The target is a DUF2693 domain-containing protein from Bacteroides uniformis.

Target sequence: MTIIEKNICITVSFVRKNGYSMSEALKCAWANLKLKAALKVKIVEFYFKKTDGTLRQAFGTLKENLIGEVKGTGRKPNDNLQVYWDTEKEEYRCFKKCNLIKIA

Starting nanobody, numbered sequentially along the chain: QVQLVESGGGLVQAGGSLRLSCAASGFSEKNPSRYWYRQAPGKEREWVAAIRSKGDRTEYADSVKGRFTISRDNAKNTVYLQMNSLKPEDTAVYYCYVLRRREYWGQGTQVTVSA

This is the structural model for those sequences.
């Protein structure tokens, strides 16, 4: 099983545990994979549901040379969270992968 | 209209100093974080320094630490790069850069350091 297949399976399981259908969980897992790949190379506009239920529009990146030198993320690895550098807030933020709504 | 305008480039002998300026206008946030990049002939563009919109936090590439100082004048929405102890390898076009919802680049200002 490839790393991509493993990551999809982990995310599907997480999204299913949060009350989504298999179809919804598959769509969400693939969207998260696409988001992570895009974050590594550019600024991405994306939308997720905040914990209070409201929609958050975010502009984020994980491209190393785009954000200058910020030592470490300060975050522990967590397969259920997507970490990003928020270019408007100018800090690392994260959201639950099950809450990803849309990639613009 | 968003604009980034660099100035202050020129020709200087090794060991000399130059001060670059980057004036920003048209951004919704006043005094956005500013980054300096440079590109030498035949090389990729590289990050040099940054000054954050929050506080006076500054960061420098290892190749320029101790020689370059970034600062800002909030009243003018302008960031400065003071370049001291210049070396021929500092020869490049220096670009001002802002990162918000998209990337914004200035047109660049040439710095040439002669031996």
């Amino acid at each position: 099983m490839t790393i991509i297949e493993k990551n999809i399976c982990i995310t599907v399981s997480f999204v299913r545990k949060n009350g989504y259908s298999m179809s919804e969980a598959l769509k969400c897992a693939w969207a998260n994979l696409k988001l992570k790949a895009a974050l590594k190379v550019k600024i991405v506009e994306f939308y997720f549901k905040k914990t209070d239920g409201t929609l958050r529009q975010a502009f984020g990146t994980l491209k190393e040379n785009l954000i200058g030198e910020v030592k470490g993320t300060g975050r522990k690895p967590n397969d259920n969270l997507q970490v990003y550098w928020d270019t408007e807030k100018e800090e690392y933020r994260c959201f639950k992968k099950c809450n990803l709504i849309k990639i613009a | 209209q968003v604009q980034l305008v660099e100035s202050g480039g020129g020709l200087v002998q090794a060991g000399g100093s130059l001060r670059l300026s980057c004036a920003a206008s048209g951004f919704s946030e006043k005094n956005p974080s500013r980054y300096w990049y440079r590109q030498a002939p035949g090389k990729e563009r590289e990050w040099v320094a940054a000054i954050r919109s929050k506080g006076d936090r500054t960061e420098y590439a290892d190749s320029v630490k101790g020689r370059f100082t970034i600062s800002r004048d909030n009243a003018k929405n302008t960031v400065y790069l003071q370049m001291n102890s210049l070396k021929p390898e500092d020869t490049a076009v220096y670009y001002c850069y802002v990162l918000r919802r998209r990337e914004y680049w200035g047109q660049g200002t040439q710095v040439t350091v002669s031996a």

Every structure and outcome here is computed, and none has been measured in a laboratory.

Would the S33R mutant be a stronger or a weaker candidate for binding the target?

Prediction: Neither; it seems equivalent. In the binder's CDR1, S33 hydrogen-bonds to target E90. Arginine bonds to E90 through its own backbone, reaches the backbone of target I67 and lies against target W85 and E90. The extra contacts bring no clear gain, so the starting design stays.

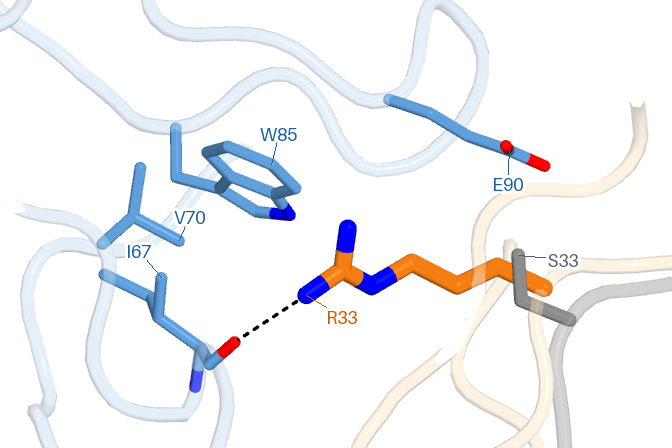
S33R near target I67, V70, W85 and E90, with the old side chain gray, the new one orange and target residues blue. Dashes in these pictures mark polar contacts in a single prediction; the description keeps to bonds found in a majority of the models.

What is the verdict on R100N: tighter, looser or the same binding?

Prediction: Much looser. R100, in CDR3, hydrogen-bonds to the backbone of target T87 and E88, rests against E88 and forms a salt bridge with E90. With the short, neutral asparagine, the binder finds no reliable placement. Arginine's reach and hydrogen-bond donors probably suit this acidic loop.

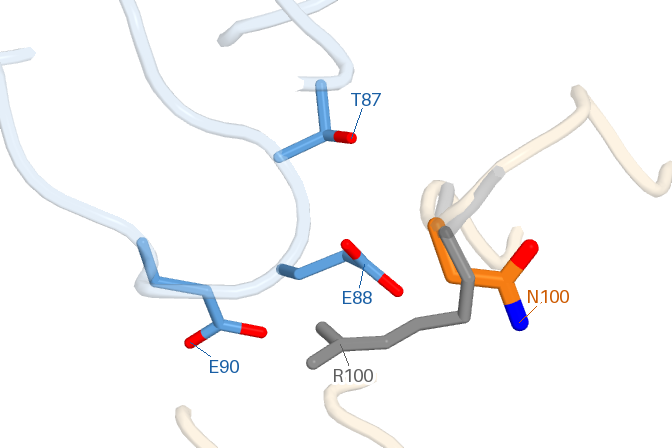
R100N beside target T87, E88 and E90.

Does K54S tighten or loosen the complex?

Prediction: Neither; the modelled complex holds about as well. Position 54 in CDR2 has no lasting target contact as lysine or serine. Elsewhere, binder Y37 gains a hydrogen bond to the backbone of target G68, while binder Y35 slips off target I67. The mutation is not kept.

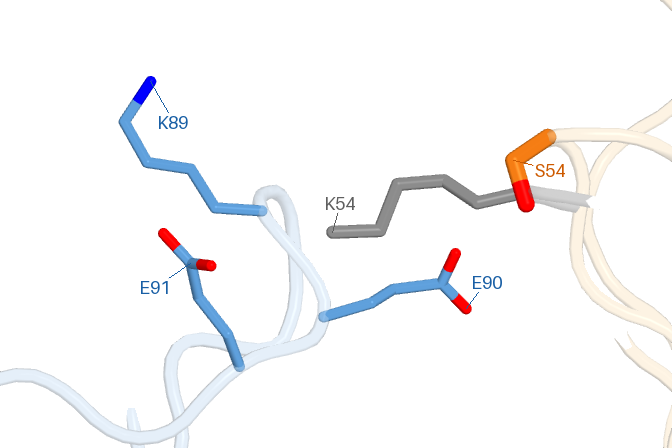
K54S with target K89, E90 and E91.

Does R100K/R102T damage binding to the target?

Prediction: It does; binding suffers. K100 keeps the salt bridge to target E90 and its own backbone's bond to T87, but loses arginine's side-chain bonds to the loop backbone and its packing on E88. Binder S53 also lets go of E90. Position 102 in CDR3 only grazes target I43 either way. Positive charge alone may be insufficient at 100, though the two mutations are not separated.

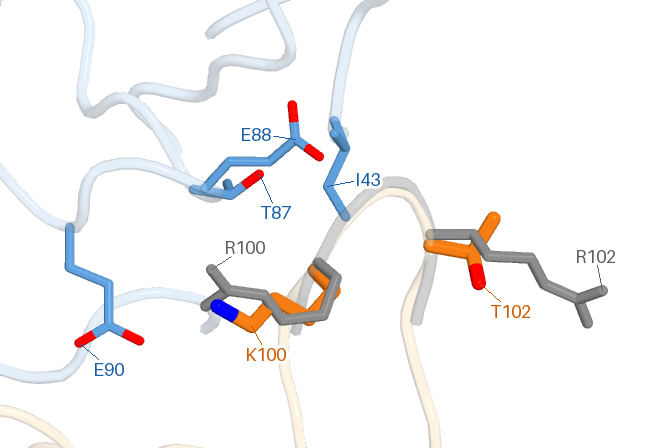
R100K/R102T with target I43, T87, E88 and E90.

Would R101A disrupt binding?

Prediction: Yes, severely. R101 in CDR3 lies against target F59 and E88 and pairs its charge with E88. Alanine offers neither the long side chain nor the charge, and no convincing complex emerges.

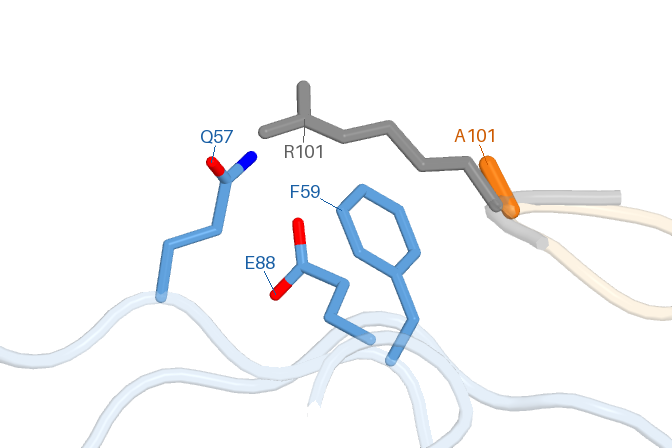
R101A near target Q57, F59 and E88.

Does E103Q help or hurt?

Prediction: It helps, and this mutant becomes the best design so far. Both side chains at this CDR3 position rest on target L66. Binder Y37 gains a bond to the backbone of target G68, while binder L99 loses touch with L66. That Y37 bond also appeared with K54S, to no benefit, so the likelier reason is the removal of a negative charge beside a hydrophobic residue on an acidic surface.

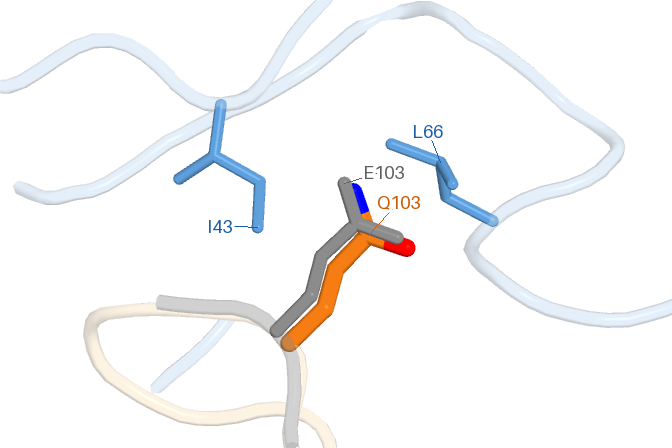
E103Q beside target I43 and L66.

Would E29Y/Q103E make a stronger or a weaker candidate than the best design so far?

Prediction: Weaker, it seems. Position 29 in CDR1 makes no stable target contact with either residue, and the restored E103 still sits on target L66. Binder R100 gains contact with target E88 but loses its salt bridge to E90. The result fits a preference for neutral glutamine at 103, although E29Y may contribute. Q103 stays.

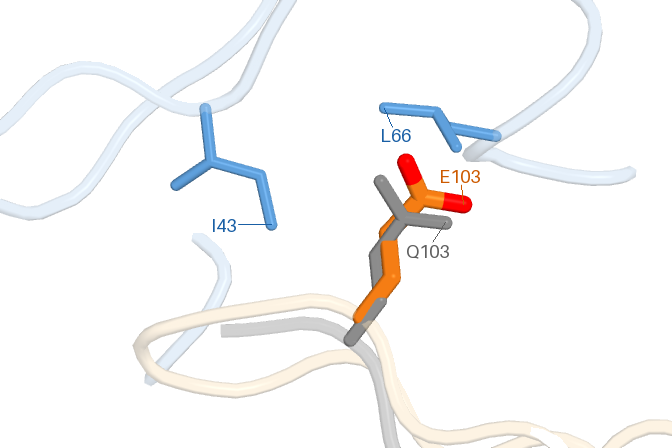
The Q103E mutation with target I43 and L66.

Is binding tighter, looser or the same with K54R/R100G?

Prediction: Looser. Binder position 54 merely brushes target K89 before and after. G100 keeps its backbone bond to target T87, but has no side chain to bond to that residue's backbone or pair with E90. Binder E29 also ends up near the like-charged E90. Losing R100 is the probable cause, though it is not isolated here.

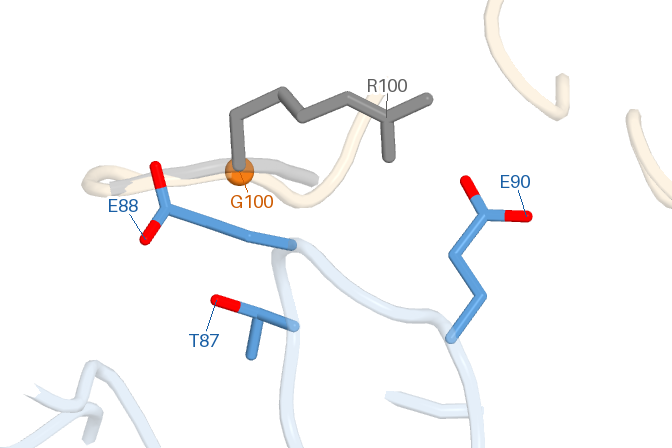
The R100G mutation with target T87, E88 and E90.

Does R100Q tighten or loosen the modelled complex?

Prediction: It loosens it. Like glycine, glutamine retains only the bond from its own backbone to target T87. This time the mutation stands alone, which suggests that a fairly long polar side chain cannot replace arginine's charged, hydrogen-bonding tip.

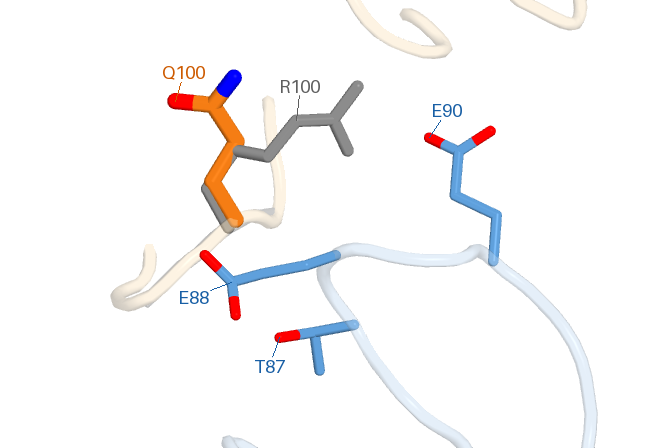
R100Q beside target T87, E88 and E90.

Does L99S damage binding?

Prediction: It does; binding suffers badly. In the best design so far, L99 of CDR3 nestles against target I43 and T87. With serine, the binder has no dependable position on the target, presumably because a small polar group cannot fill this largely hydrophobic spot.

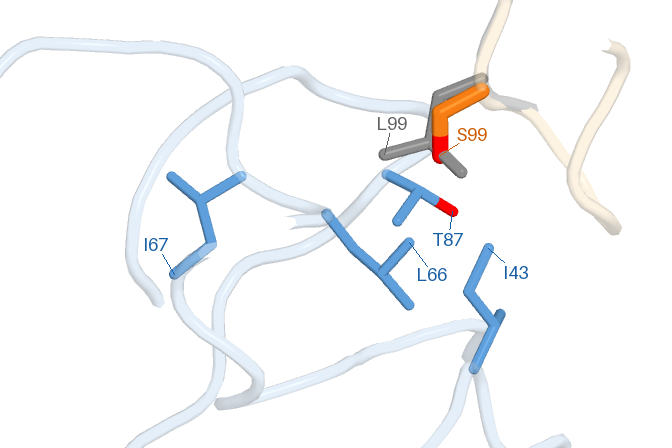
L99S among target I43, L66, I67 and T87.

Would P32I/S53A disrupt binding?

Prediction: No, it enhances binding, and both mutations join the best design so far. In CDR1, P32 has no steady contact, while I32 just reaches target E90. Position 53 in CDR2 only skims E90 as serine or alanine. The gains lie elsewhere: the backbone of binder S33 bonds to E90, binder K54 forms a salt bridge with target E91, and binder L99 returns to target L66. The loops may settle better, but neither mutation can be credited alone.

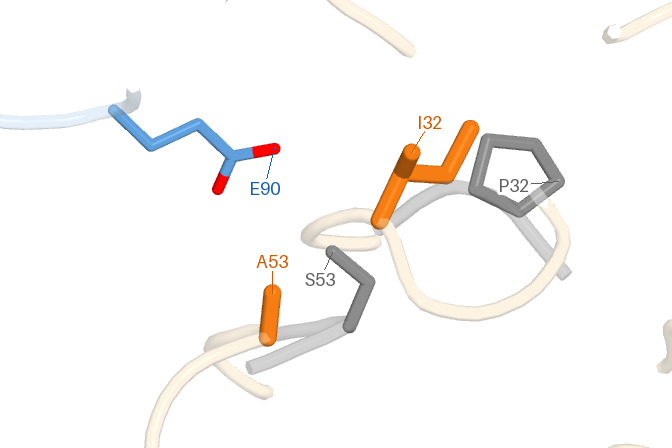
P32I/S53A near target E90.

Does Y35V help or hurt?

Prediction: It hurts a great deal. The ring of Y35 in CDR1 lies on target I67, and valine makes no lasting contact. Binder S33 also loses its backbone bond to target E90, and binder Y37 its packing on target N65. Valine is hydrophobic too, so reach appears to be what is missing.

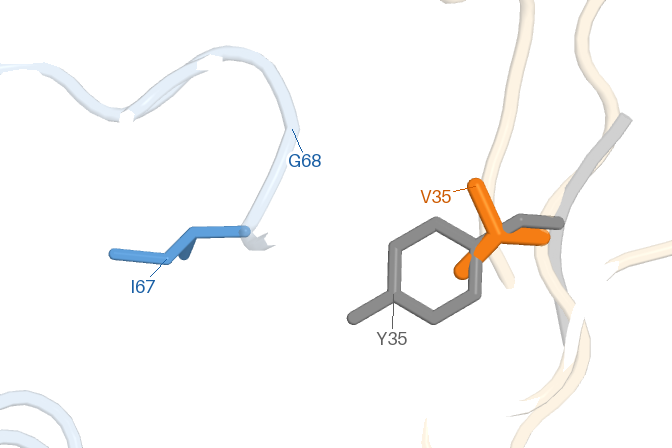
Y35V beside target I67 and G68.

Would the S33N mutant be a stronger or a weaker candidate?

Prediction: Stronger, it seems, making it the best design so far. N33 keeps the backbone bond to target E90 and trades serine's side-chain hydrogen bond for packing against that residue. A snugger fit may be responsible, but arginine also packed here without benefit in the starting design, so the contacts do not fully explain the gain.

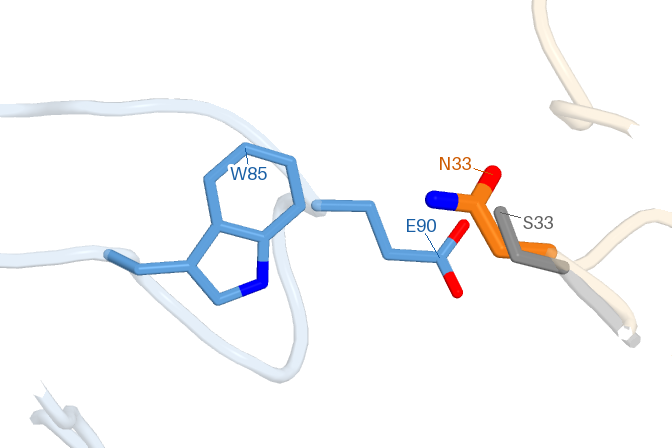
S33N with target W85 and E90.

What is the verdict on R101S: tighter, looser or the same?

Prediction: Looser. S101 still touches target F59 but gives up both the packing and the salt bridge with E88. Together with the alanine mutant, this points to a need for a long, positive side chain.

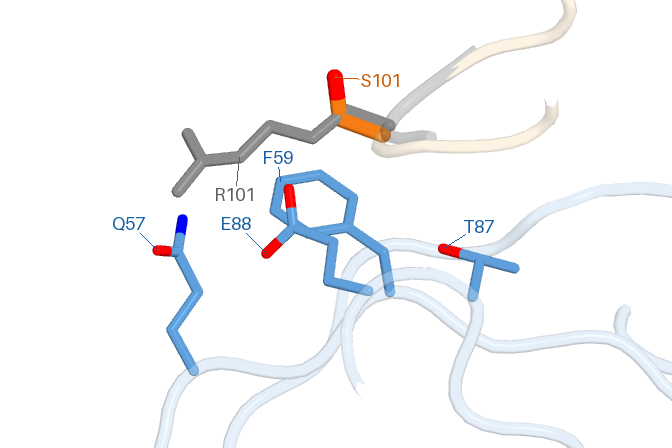
R101S with target Q57, F59, T87 and E88.

Does K54G tighten or loosen the complex?

Prediction: Neither; the modelled binding is about unchanged. Glycine removes the salt bridge from binder K54 to target E91 and adds no contact, so that bridge seems to contribute little. K54 is retained.

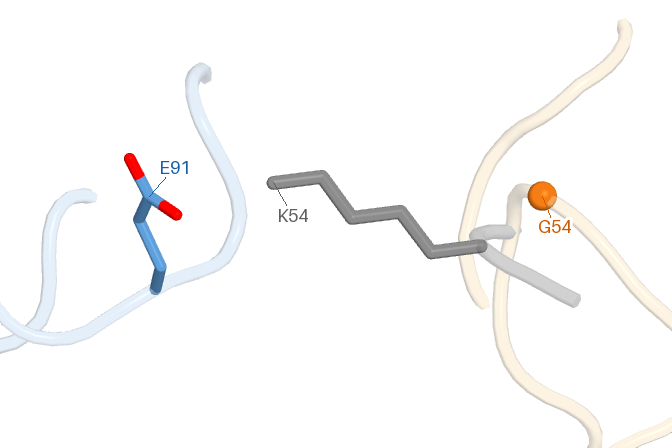
K54G near target E91.

Does R102K damage binding?

Prediction: It doesn't; binding is stable. Either basic residue makes only glancing contact with target I43, so, unlike its arginine neighbours in CDR3, this position appears peripheral. The mutation is not carried forward.

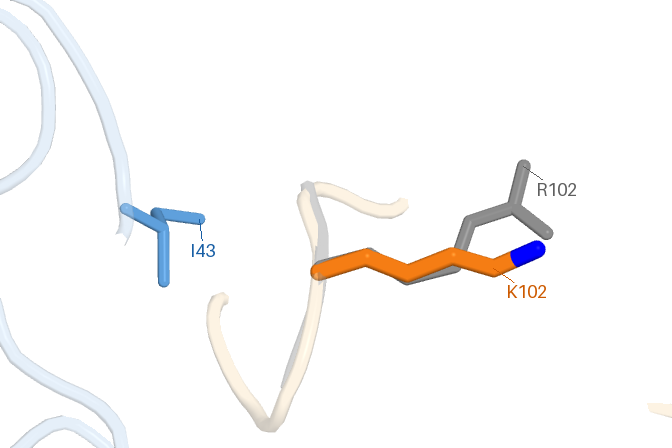
R102K near target I43.

Would I32R disrupt binding?

Prediction: Yes, binding weakens. Where I32 hardly meets target E90, R32 packs against it, forms a salt bridge with it and bonds to the backbone of T87 and E88. Meanwhile, binder R100 loses its links to E88 and E90. The two arginines probably compete for one site, and I32 stays.

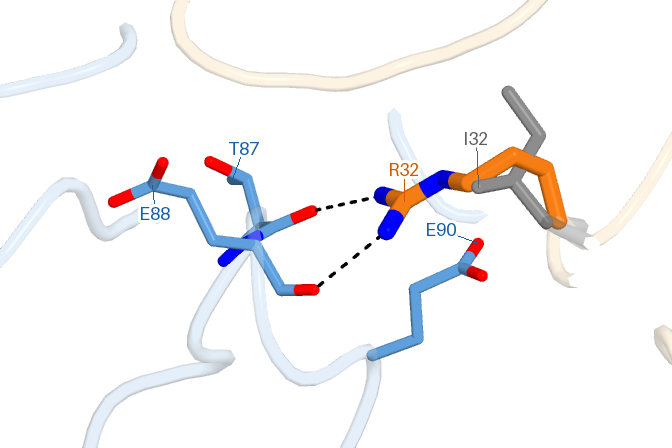
I32R with target T87, E88 and E90.

Does I32L help or hurt?

Prediction: Neither. Leucine leans more fully on target E90, while binder R100 loses its salt bridge there. These effects may cancel, or that bridge may matter less than R100's hydrogen bonds. The mutation is not adopted.

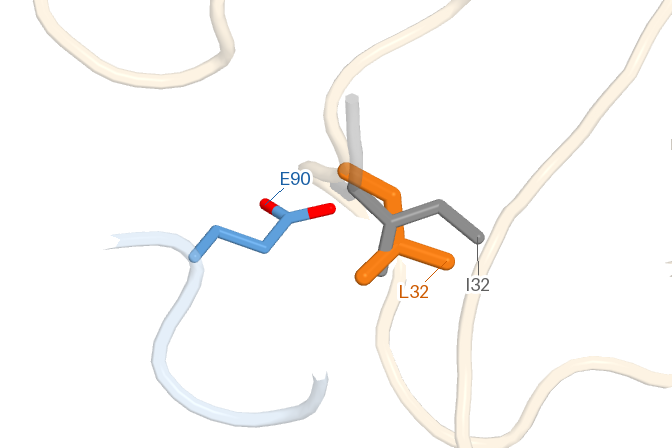
I32L beside target E90.

The best design overall carries P32I/S33N/S53A/E103Q. It is predicted to bind far better than the starting design, with a confidently modelled interface.

Final sequence: QVQLVESGGGLVQAGGSLRLSCAASGFSEKNINRYWYRQAPGKEREWVAAIRAKGDRTEYADSVKGRFTISRDNAKNTVYLQMNSLKPEDTAVYYCYVLRRRQYWGQGTQVTVSA

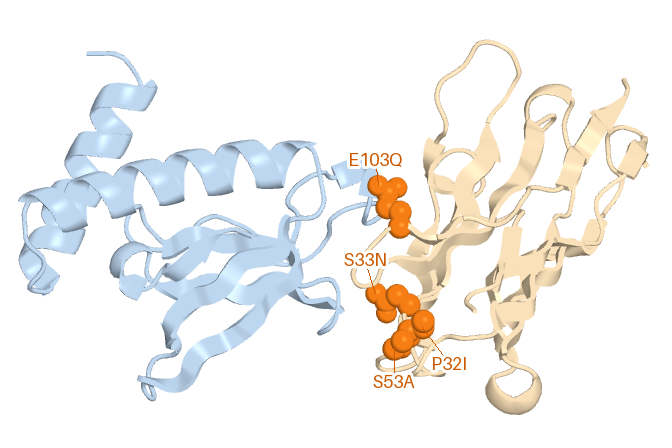
The whole final complex, with the target pale blue, the binder pale orange and side chains that differ from the start as orange spheres.

What, then, does this target want from a binder? The predictions favor arginines at binder positions 100 and 101 for its acidic stretch: R100 to hydrogen-bond to the backbone of target T87 and E88 and pair with E90, and R101 to cover F59 and pair with E88. They also favor large side chains on the hydrophobic surface, with binder L99 against target I43, L66 and T87, and binder Y35 on I67. Binder Y37, W47 and Y97 line the target's N65 to E69 stretch, though their importance is untested.

Around this core, the predictions favor neutral Q103 beside target L66, N33 against target E90, and I32 together with A53. Leucine serves about as well at 32, position 54 is permissive, and 102 accepts lysine. They argue against shrinking binder residues 35, 99 or 101, replacing R100, restoring the negative charge at 103, or adding an arginine at 32 that reaches for the site R100 already occupies.